# A nanobody at the helix and loops of RelE

A phenylalanine in a loop near the N terminus distinguished this site on the addiction module toxin RelE. Acidic residues preceded it in the chain, and a neighboring helix offered both charged and hydrophobic side chains. The binder was a nanobody, numbered here sequentially along its chain. All complexes were modeled, and all binding outcomes were predictions drawn from those models rather than measurements.

Target sequence: MSEPPDPDFYTIEVEPEVRTWLATLSLPDYRAAERFADRLAIDGPAMPFPLASHLGDGLRELRIGPMRVTYWFAPQRRAVLLTVFRKTRMRERDEVLRAQRARKLCEAEHTPADEHALYSRDEEA

Starting nanobody: DVQLQASGGGSVQAGGSLRLSCVASQNITKFRAIGWYRQVPGSQRERVALIYNDLPSIAGSVEGRFTISRDNAKNSIYLQMNNLKPEDSAVYYCRAANRTAYWGQGTQVTVSS

The two are predicted to dock like this:
């Protein structure tokens, strides 16, 4: 059972799609994703453009090089990473719709997603 | 049980500088977040500067004037405070946290005009 979250920061949780994507990354790309997740944990809703942006209806995205990671803020100071895609002009509308569906499923389940892998490396004090 | 010992506070005239130090009883590289908070009487503690998973973050009110650093070999974190202003007067606390936060005892900084 995990400890209660530190009230000074957001807990970063990942849906399976994002977890799978993180597992495919080279070490440098993983470290880049980790820095974005860390900034999100620190700043929460205040994370600024161009690092993050709004997609409407509570959906947001992290802008990691050519990749976009969609997320939303769940109760109890959690940020849940939902989907990931490579930015292209042809796919963005479809990806926003897909992410909105993922957000609605996440919200309806009421079950926290797993913490992202970035915090599992920190399990030892 | 982590113990944090803060030092380096004192009185200084506006425009002056101080350097705060905080020594931890354990290896500081094991903490997800390490940094400095400050509190004036009657207010909540506010985040001043921290290093979160090796990412430094500085509060906007002190950006450009304060710098956070660490020396892993000495289990120490530092806050360099330049161009101090009277509104910087507060008790400064170091903090180290994973899932549980540990706090130092605080060190008083007083900036006179």
């Amino acid at each position: 059972m995990s400890e209660p979250p530190d009230p000074d920061f957001y807990t970063i949780e990942v849906e399976p799609e994002v977890r799978t994507w993180l597992a495919t990354l080279s070490l440098p790309d993983y470290r880049a994703a980790e820095r974005f997740a860390d900034r999100l944990a620190i700043d929460g809703p205040a994370m600024p453009f161009p690092l993050a942006s709004h997609l409407g209806d509570g959906l947001r995205e992290l802008r990691i090089g050519p990749m976009r990671v969609t997320y939303w803020f769940a109760p109890q100071r959690r940020a849940v990473l939902l989907t990931v895609f490579r930015k292209t002009r042809m796919r963005e509308r479809d990806e926003v719709l897909r992410a909105q569906r993922a957000r609605k499923l996440c919200e309806a389940e009421h079950t926290p997603a797993d913490e992202h892998a970035l915090y599992s490396r920190d399990e030892e004090a | 049980d982590v113990q944090l010992q803060a030092s380096g506070g004192g009185s200084v005239q506006a425009g002056g500088s101080l350097r705060l130090s905080c020594v931890a009883s354990q290896n500081i590289t094991k903490f997800r977040a390490i940094g400095w908070y400050r509190q004036v009487p009657g207010s909540q503690r506010e985040r001043v500067a921290l290093i979160y998973n090796d990412l430094p973050s500085i509060a906007g009110s002190v950006e450009g004037r304060f710098t956070i650093s660490r020396d892993n070999a000495k289990n120490s974190i530092y806050l360099q405070m330049n161009n101090l202003k009277p509104e910087d007067s507060a008790v400064y606390y170091c903090r180290a946290a994973n899932r549980t936060a540990y706090w130092g005892q605080g060190t008083q900084v007083t900036v006179s005009s």

The nanobody's CDR2 lay against the target's helix, around Asp38 and Ile42, while CDR3 met the loop at Glu3 and Asp6. Target Phe9 touched both CDR1 and CDR2, and the framework residues Tyr37 and Arg47 bonded to target Asp8. Each mutant was made from the incumbent, the best design so far, and compared with it.

## Ser57 to Asp and Thr100 to Ser

Ser57 in CDR2 rested against target Ile42, and Thr100 in CDR3 hydrogen-bonded to target Glu3 through side chain and backbone. The substitutions had a neutral influence on predicted binding, and the incumbent stayed. Asp57 added a salt bridge to target Arg39, while Ser100 lost the backbone bond. Gain and loss may have canceled.

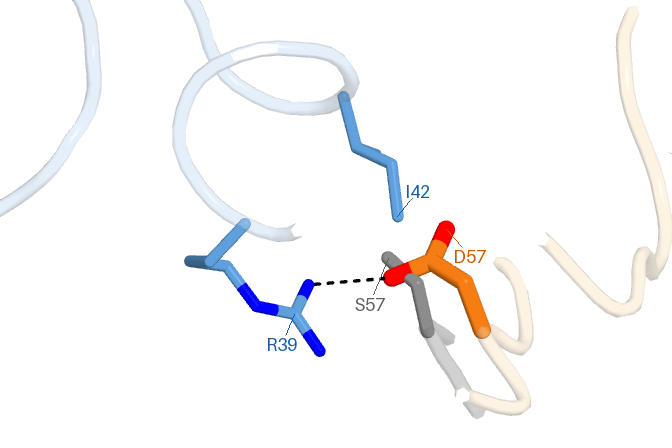
Ser57 to Asp near target Arg39 and Ile42, with the old side chain gray, the new one orange and target residues blue. In every panel, a dashed line is a polar contact in that particular model; the description keeps to bonds found in a majority of the models.

## Leu55 to Thr and Pro56 to Val

In CDR2, Leu55 lay against target Asp38 and Arg39, and Pro56 grazed Arg39. I would call this mutant neutral for predicted binding, and it was not kept. Thr55 hydrogen-bonded to Asp38 and reached target Ile42, while Val56 remained peripheral. The nanobody also shifted, and its Thr100 lost a hydrogen bond to target Glu3, perhaps offsetting the new one.

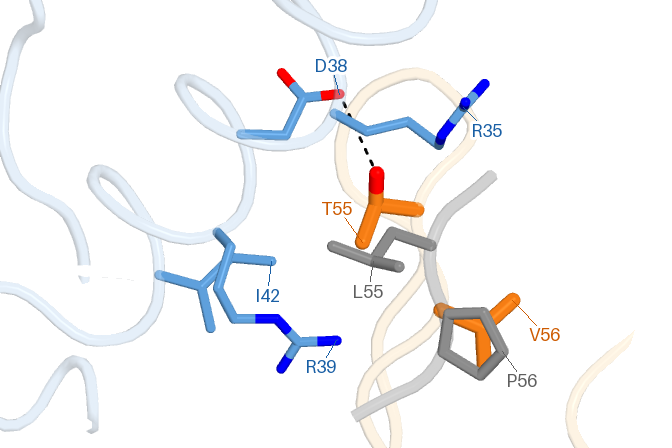
Leu55 to Thr and Pro56 to Val beside target Arg35, Asp38, Arg39 and Ile42.

## Ala33 to Trp and Leu50 to Arg

Ala33 in CDR1 and Leu50 in CDR2 both touched target Phe9. With these substitutions the predicted complex weakened, and they were dropped. The mutant could not be placed reliably on the target. A bulky indole and a positive charge probably suited the close, nonpolar surroundings of the ring poorly, though their effects were not separated.

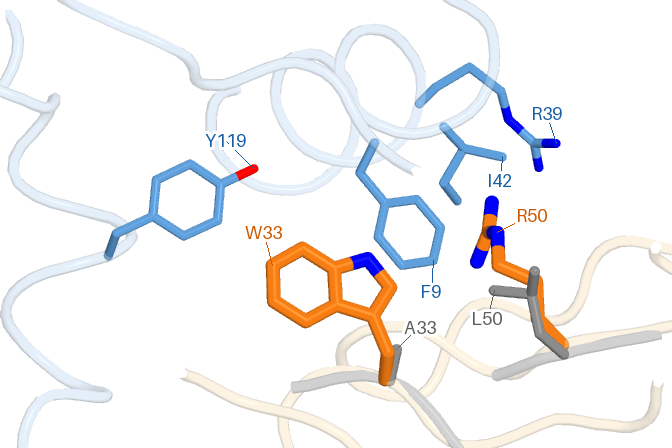
Ala33 to Trp and Leu50 to Arg, laid onto the earlier design's pose, with target Phe9, Arg39, Ile42 and Tyr119.

## Arg32 to Met

Arg32 in CDR1 had no persistent contact with the target. The predicted effect of methionine here was weaker binding, so arginine stayed. The mutant's position was uncertain, and the contacts did not explain the loss. A positive charge may have helped at a distance on this largely acidic site.

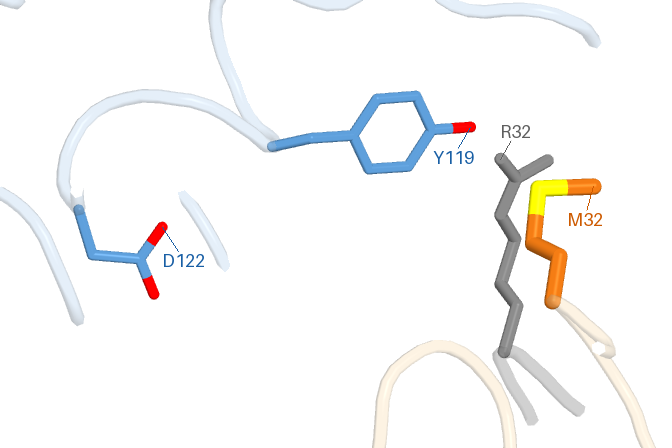
Arg32 to Met, with target Tyr119 and Asp122.

## Leu50 to Ser

This substitution changed only Leu50, the CDR2 neighbor of target Phe9. The mutant was predicted to be a poorer binder than the incumbent and was set aside. It had no dependable binding orientation. Serine is short and polar, and presumably could not cover the aromatic ring as leucine had.

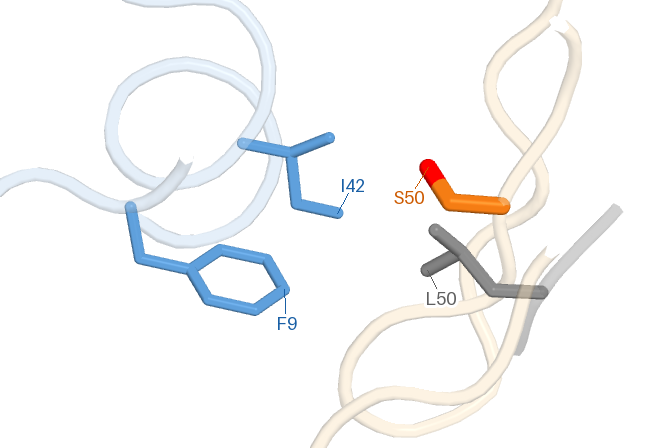
Leu50 to Ser near target Phe9 and Ile42.

## Ala97 to Ser

Ala97 in CDR3 only brushed target Asp6. In this nanobody, serine boosted predicted binding, and the mutant became the incumbent. Ser97 hydrogen-bonded to Asp6. Its hydroxyl apparently gave the carboxylate a partner while adding very little bulk.

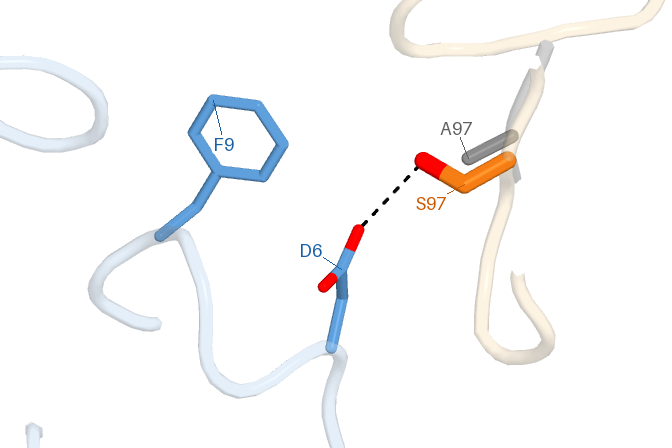
Ala97 to Ser beside target Asp6 and Phe9.

## Leu50 to Ile, Tyr52 to Arg and Arg99 to Gly

In CDR2, Leu50 touched target Phe9, and Tyr52 spanned target Phe9, Asp38, Ala41 and Ile42. Arg99 in CDR3 lay against target Glu3. The substitutions strongly disfavored predicted binding and were discarded. No trustworthy arrangement emerged. Losing the tyrosine ring between loop and helix was a plausible cause, but the reshaped residue 50 or a more flexible CDR3 could have contributed.

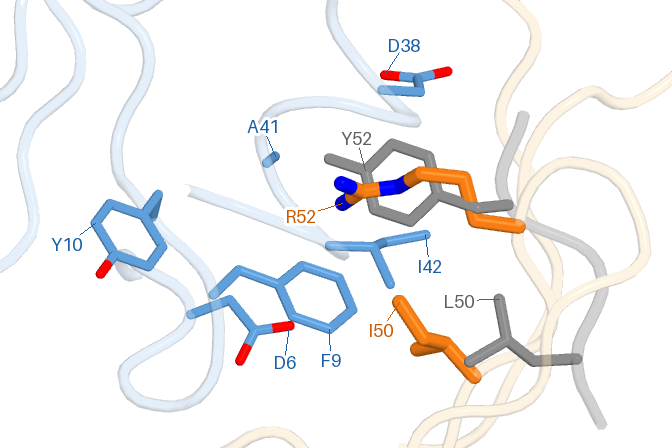
Tyr52 to Arg and Leu50 to Ile among target Phe9, Asp38, Ala41 and Ile42.

## Leu55 to Ile, Pro56 to Ile and Ser57 to Val

Along CDR2, Leu55 met target Asp38 and Arg39, Pro56 skimmed Arg39, and Ser57 met target Ile42. I would call this mutant a winner for predicted binding, and all three substitutions were carried forward.

Ile55 extended across target Arg35, Asp38, Arg39 and Ile42, Val57 lay against Ile42, and Ile56 made no lasting contact. The binder's Leu50 also reached Ile42, although its Arg47 lost backbone hydrogen bonds and its contact with target Phe9. Better nonpolar coverage of Ile42 probably outweighed those losses.

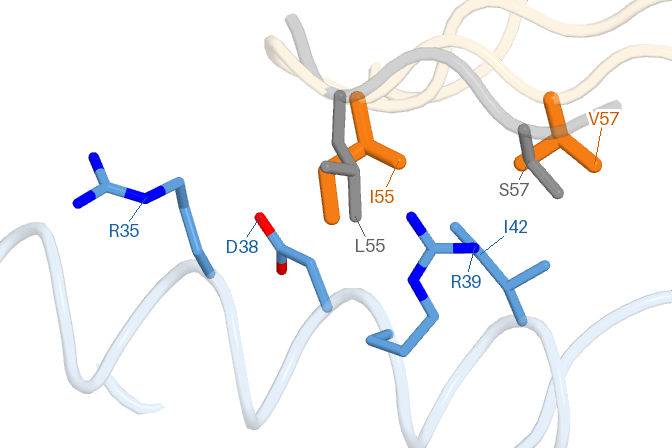
Leu55 to Ile and Ser57 to Val against target Arg35, Asp38, Arg39 and Ile42.

## Asp54 to Thr and Arg95 to Lys

Asp54 in CDR2 made glancing contact with target Arg35, and Arg95 in CDR3 formed salt bridges with target Asp6 and Asp8. Owing to the pair of substitutions, the predicted complex strengthened, and this mutant became the incumbent.

Thr54 hydrogen-bonded to Arg35, and Lys95 preserved the salt bridges. The binder's Arg32 now paired with target Glu34 and Asp38, and its Asn53 gained a hydrogen bond to Glu34. Removing a negative charge near those acids may have let this network form, though neither substitution was tested alone.

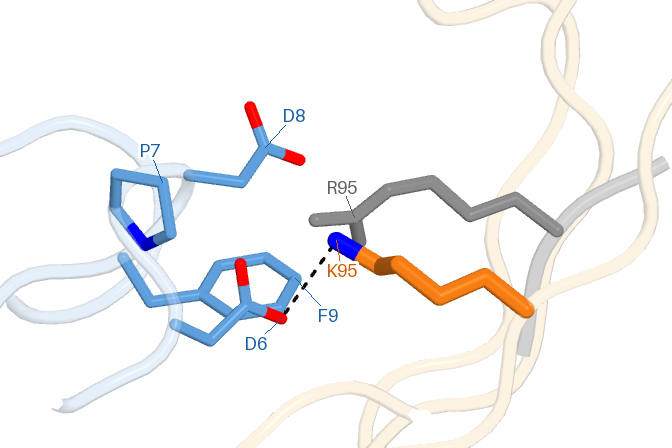
Arg95 to Lys beside target Asp6, Pro7, Asp8 and Phe9.

## Asn53 to Thr

Asn53 in CDR2 hydrogen-bonded to target Glu34 and Asp38. The expected effect of threonine was weaker binding, and asparagine was retained. Thr53 bonded only to Asp38, and the binder's Arg32 also lost its salt bridge to Glu34. The longer amide seemed better able to serve both acids.

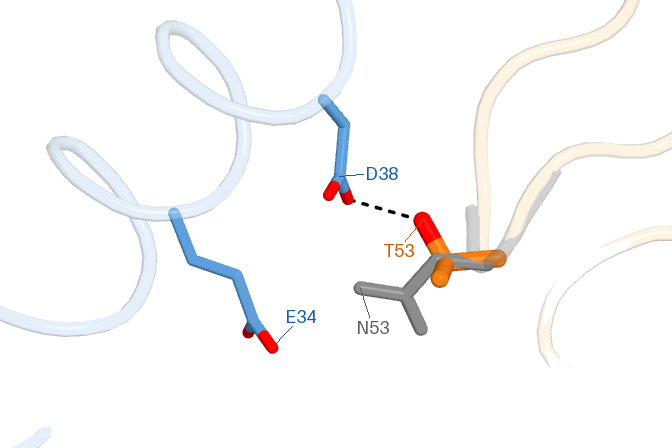
Asn53 to Thr facing target Glu34 and Asp38.

## Arg32 to Leu and Ser97 to Asn

Arg32 paired with target Glu34 and Asp38 and touched target Leu118, while Ser97 bonded to target Asp6. The mutant was predicted to be a far poorer binder than the incumbent, which stayed. Leu32 touched target Ala117 but could form no salt bridges. Asn97 kept the bond to Asp6 and met target Phe9, yet the binder's Arg99 and Thr100 lost contact with target Pro5 and Glu3, respectively. Both the missing charge and a disturbed CDR3 may have mattered.

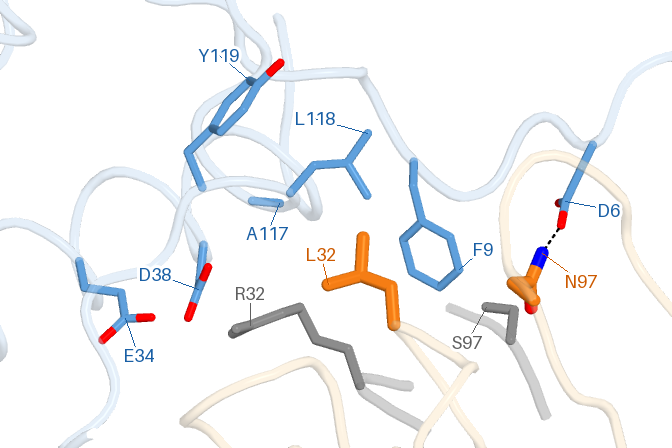
Arg32 to Leu and Ser97 to Asn, with target Asp6, Phe9, Glu34, Asp38, Ala117 and Leu118.

## Ala33 to Thr, Ser97 to Thr and Arg99 to Pro

Ala33 touched target Phe9, and Ser97 bonded to target Asp6. Arg99 lay against target Pro5 and shared a backbone hydrogen bond with Asp6. These substitutions sharply reduced predicted binding and were abandoned. The modeling gave no secure placement. Proline lacks an amide hydrogen and restricts the backbone, so it may have disrupted the pairing with Asp6, while either threonine could have crowded its neighbors.

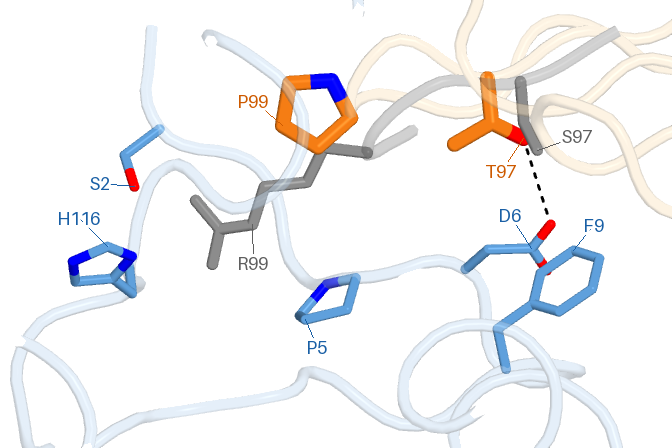
Arg99 to Pro and Ser97 to Thr near target Pro5, Asp6 and Phe9.

## Val57 to Leu and Lys95 to Arg

Val57 rested against target Ile42, and Lys95 bridged target Asp6 and Asp8. The substitutions disfavored predicted binding and were not adopted. Both new residues kept those partners, but the framework's Arg47 lost its salt bridge to Asp8, and CDR3 lost some contact with target Pro5 and Asp6. The larger side chains may have displaced their neighbors.

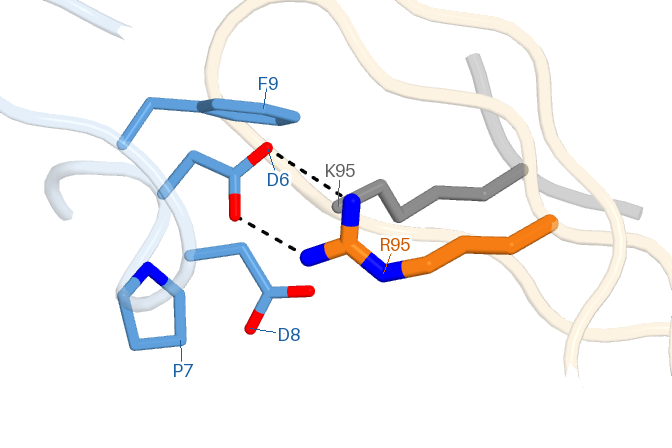
Lys95 to Arg beside target Asp6, Pro7, Asp8 and Phe9.

## Tyr52 to Asp and Val57 to Gln

Tyr52 spanned target Phe9, Asp38, Ala41 and Ile42, and Val57 also touched Ile42. I would call this mutant a heavy loser for predicted binding, and it was rejected. Its orientation on the target remained unresolved. The substitutions probably stripped hydrophobic cover from Phe9 and Ile42 while bringing a negative charge close to Asp38.

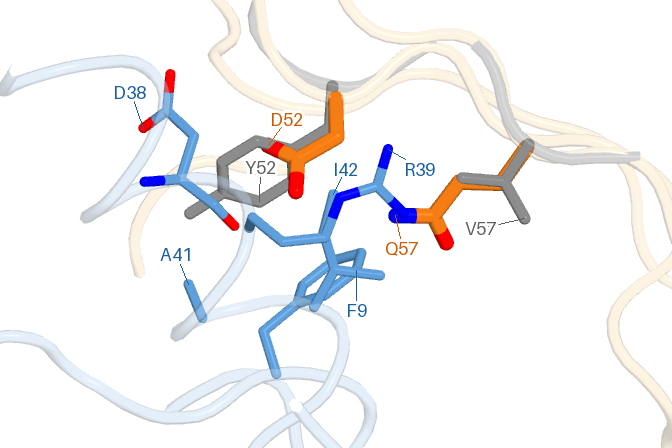
Tyr52 to Asp and Val57 to Gln, laid onto the earlier design's pose, with target Phe9, Asp38, Arg39, Ala41 and Ile42.

## Thr54 to Asp, Ile55 to Leu and Lys95 to Arg

Thr54 bonded to target Arg35, Ile55 covered target Asp38, Arg39 and Ile42, and Lys95 bridged target Asp6 and Asp8. With all three returned to their starting residues, the predicted complex weakened greatly, and the incumbent stood.

Asp54 lost the hydrogen bond, Leu55 missed Ile42, and Arg95 kept a salt bridge only to Asp6. The binder's Arg32 lost its salt bridges, and its Asn53 let go of target Glu34. This again suggested, without isolating it, that an acid at position 54 interfered with that network.

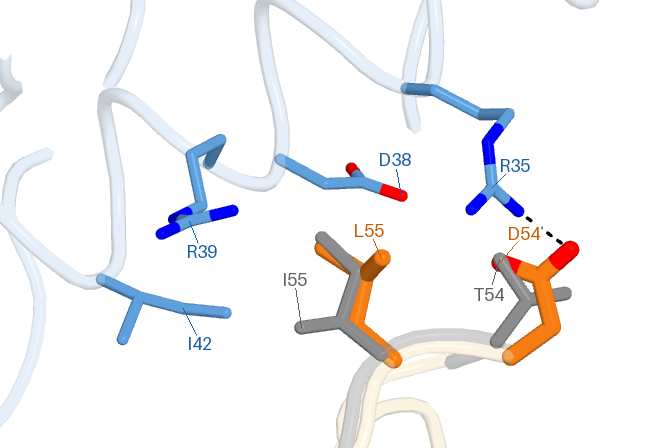
Ile55 to Leu and Thr54 to Asp along target Arg35, Asp38, Arg39 and Ile42.

## Ser97 to Tyr

Ser97 sat against target Asp6 and hydrogen-bonded to it. The predicted effect of tyrosine was much weaker binding, so serine stayed. Tyr97 touched Asp6 and target Phe9 but made no hydrogen bond to Asp6. The binder's Arg99 lost its hold on target Pro5 and the Asp6 backbone, and its Leu50 lost target Ile42. The ring was probably too large for the space.

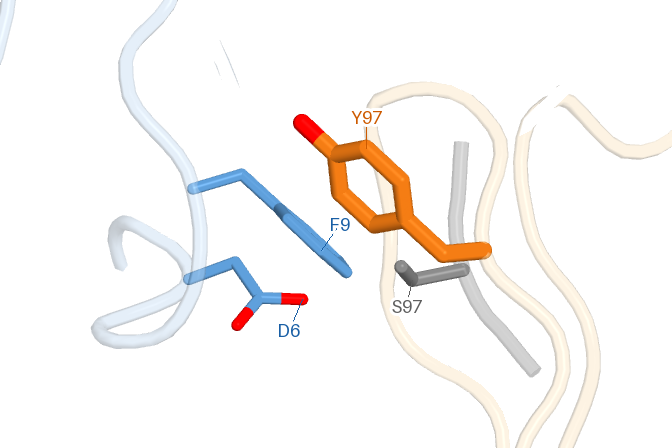
Ser97 to Tyr beside target Asp6 and Phe9.

## The resulting design and the preferences of RelE

The best design was the mutant that introduced Thr54 and Lys95, and it also carried Ile55, Ile56, Val57 and Ser97. It was predicted to bind far better than the starting nanobody, with a confidently modeled interface.

Final nanobody: DVQLQASGGGSVQAGGSLRLSCVASQNITKFRAIGWYRQVPGSQRERVALIYNTIIVIAGSVEGRFTISRDNAKNSIYLQMNNLKPEDSAVYYCKASNRTAYWGQGTQVTVSS

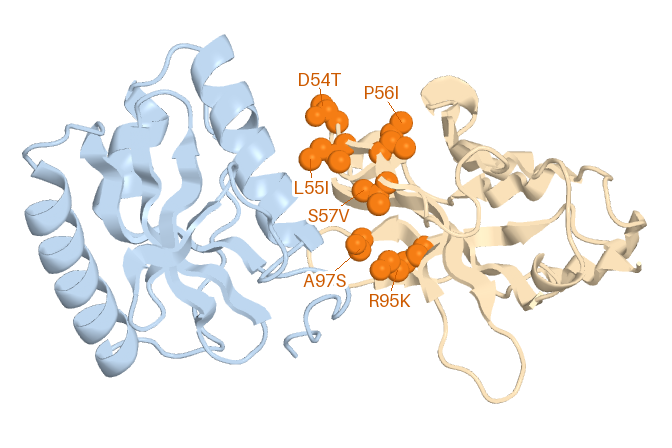
The final complex, with the target pale blue, the nanobody pale orange and the side chains that differ from the start as orange spheres.

The predictions favored a hydrophobic center over target Phe9 and Ile42, built from the binder's small Ala33, aliphatic Leu50 and aromatic Tyr52, and extended by branched Ile55 and Val57. Around it they favored positive charges and hydrogen-bond donors facing the target's acids. The binder's Arg32 and Asn53 served Glu34 and Asp38, with neutral Thr54 bonding to nearby Arg35. Its Tyr37, Arg47 and Lys95 served Asp8, while Lys95, the small hydroxyl of Ser97 and the backbone of Arg99 served Asp6.

Single substitutions argued against removing the charge at binder position 32, placing a small polar residue at 50, shortening the amide at 53 or putting a large ring at 97. Evidence from combined substitutions was less certain, but the predictions also disfavored enlarging Ala33, replacing Tyr52 with a charged residue, restoring an acid at 54 and putting glycine or proline at 99.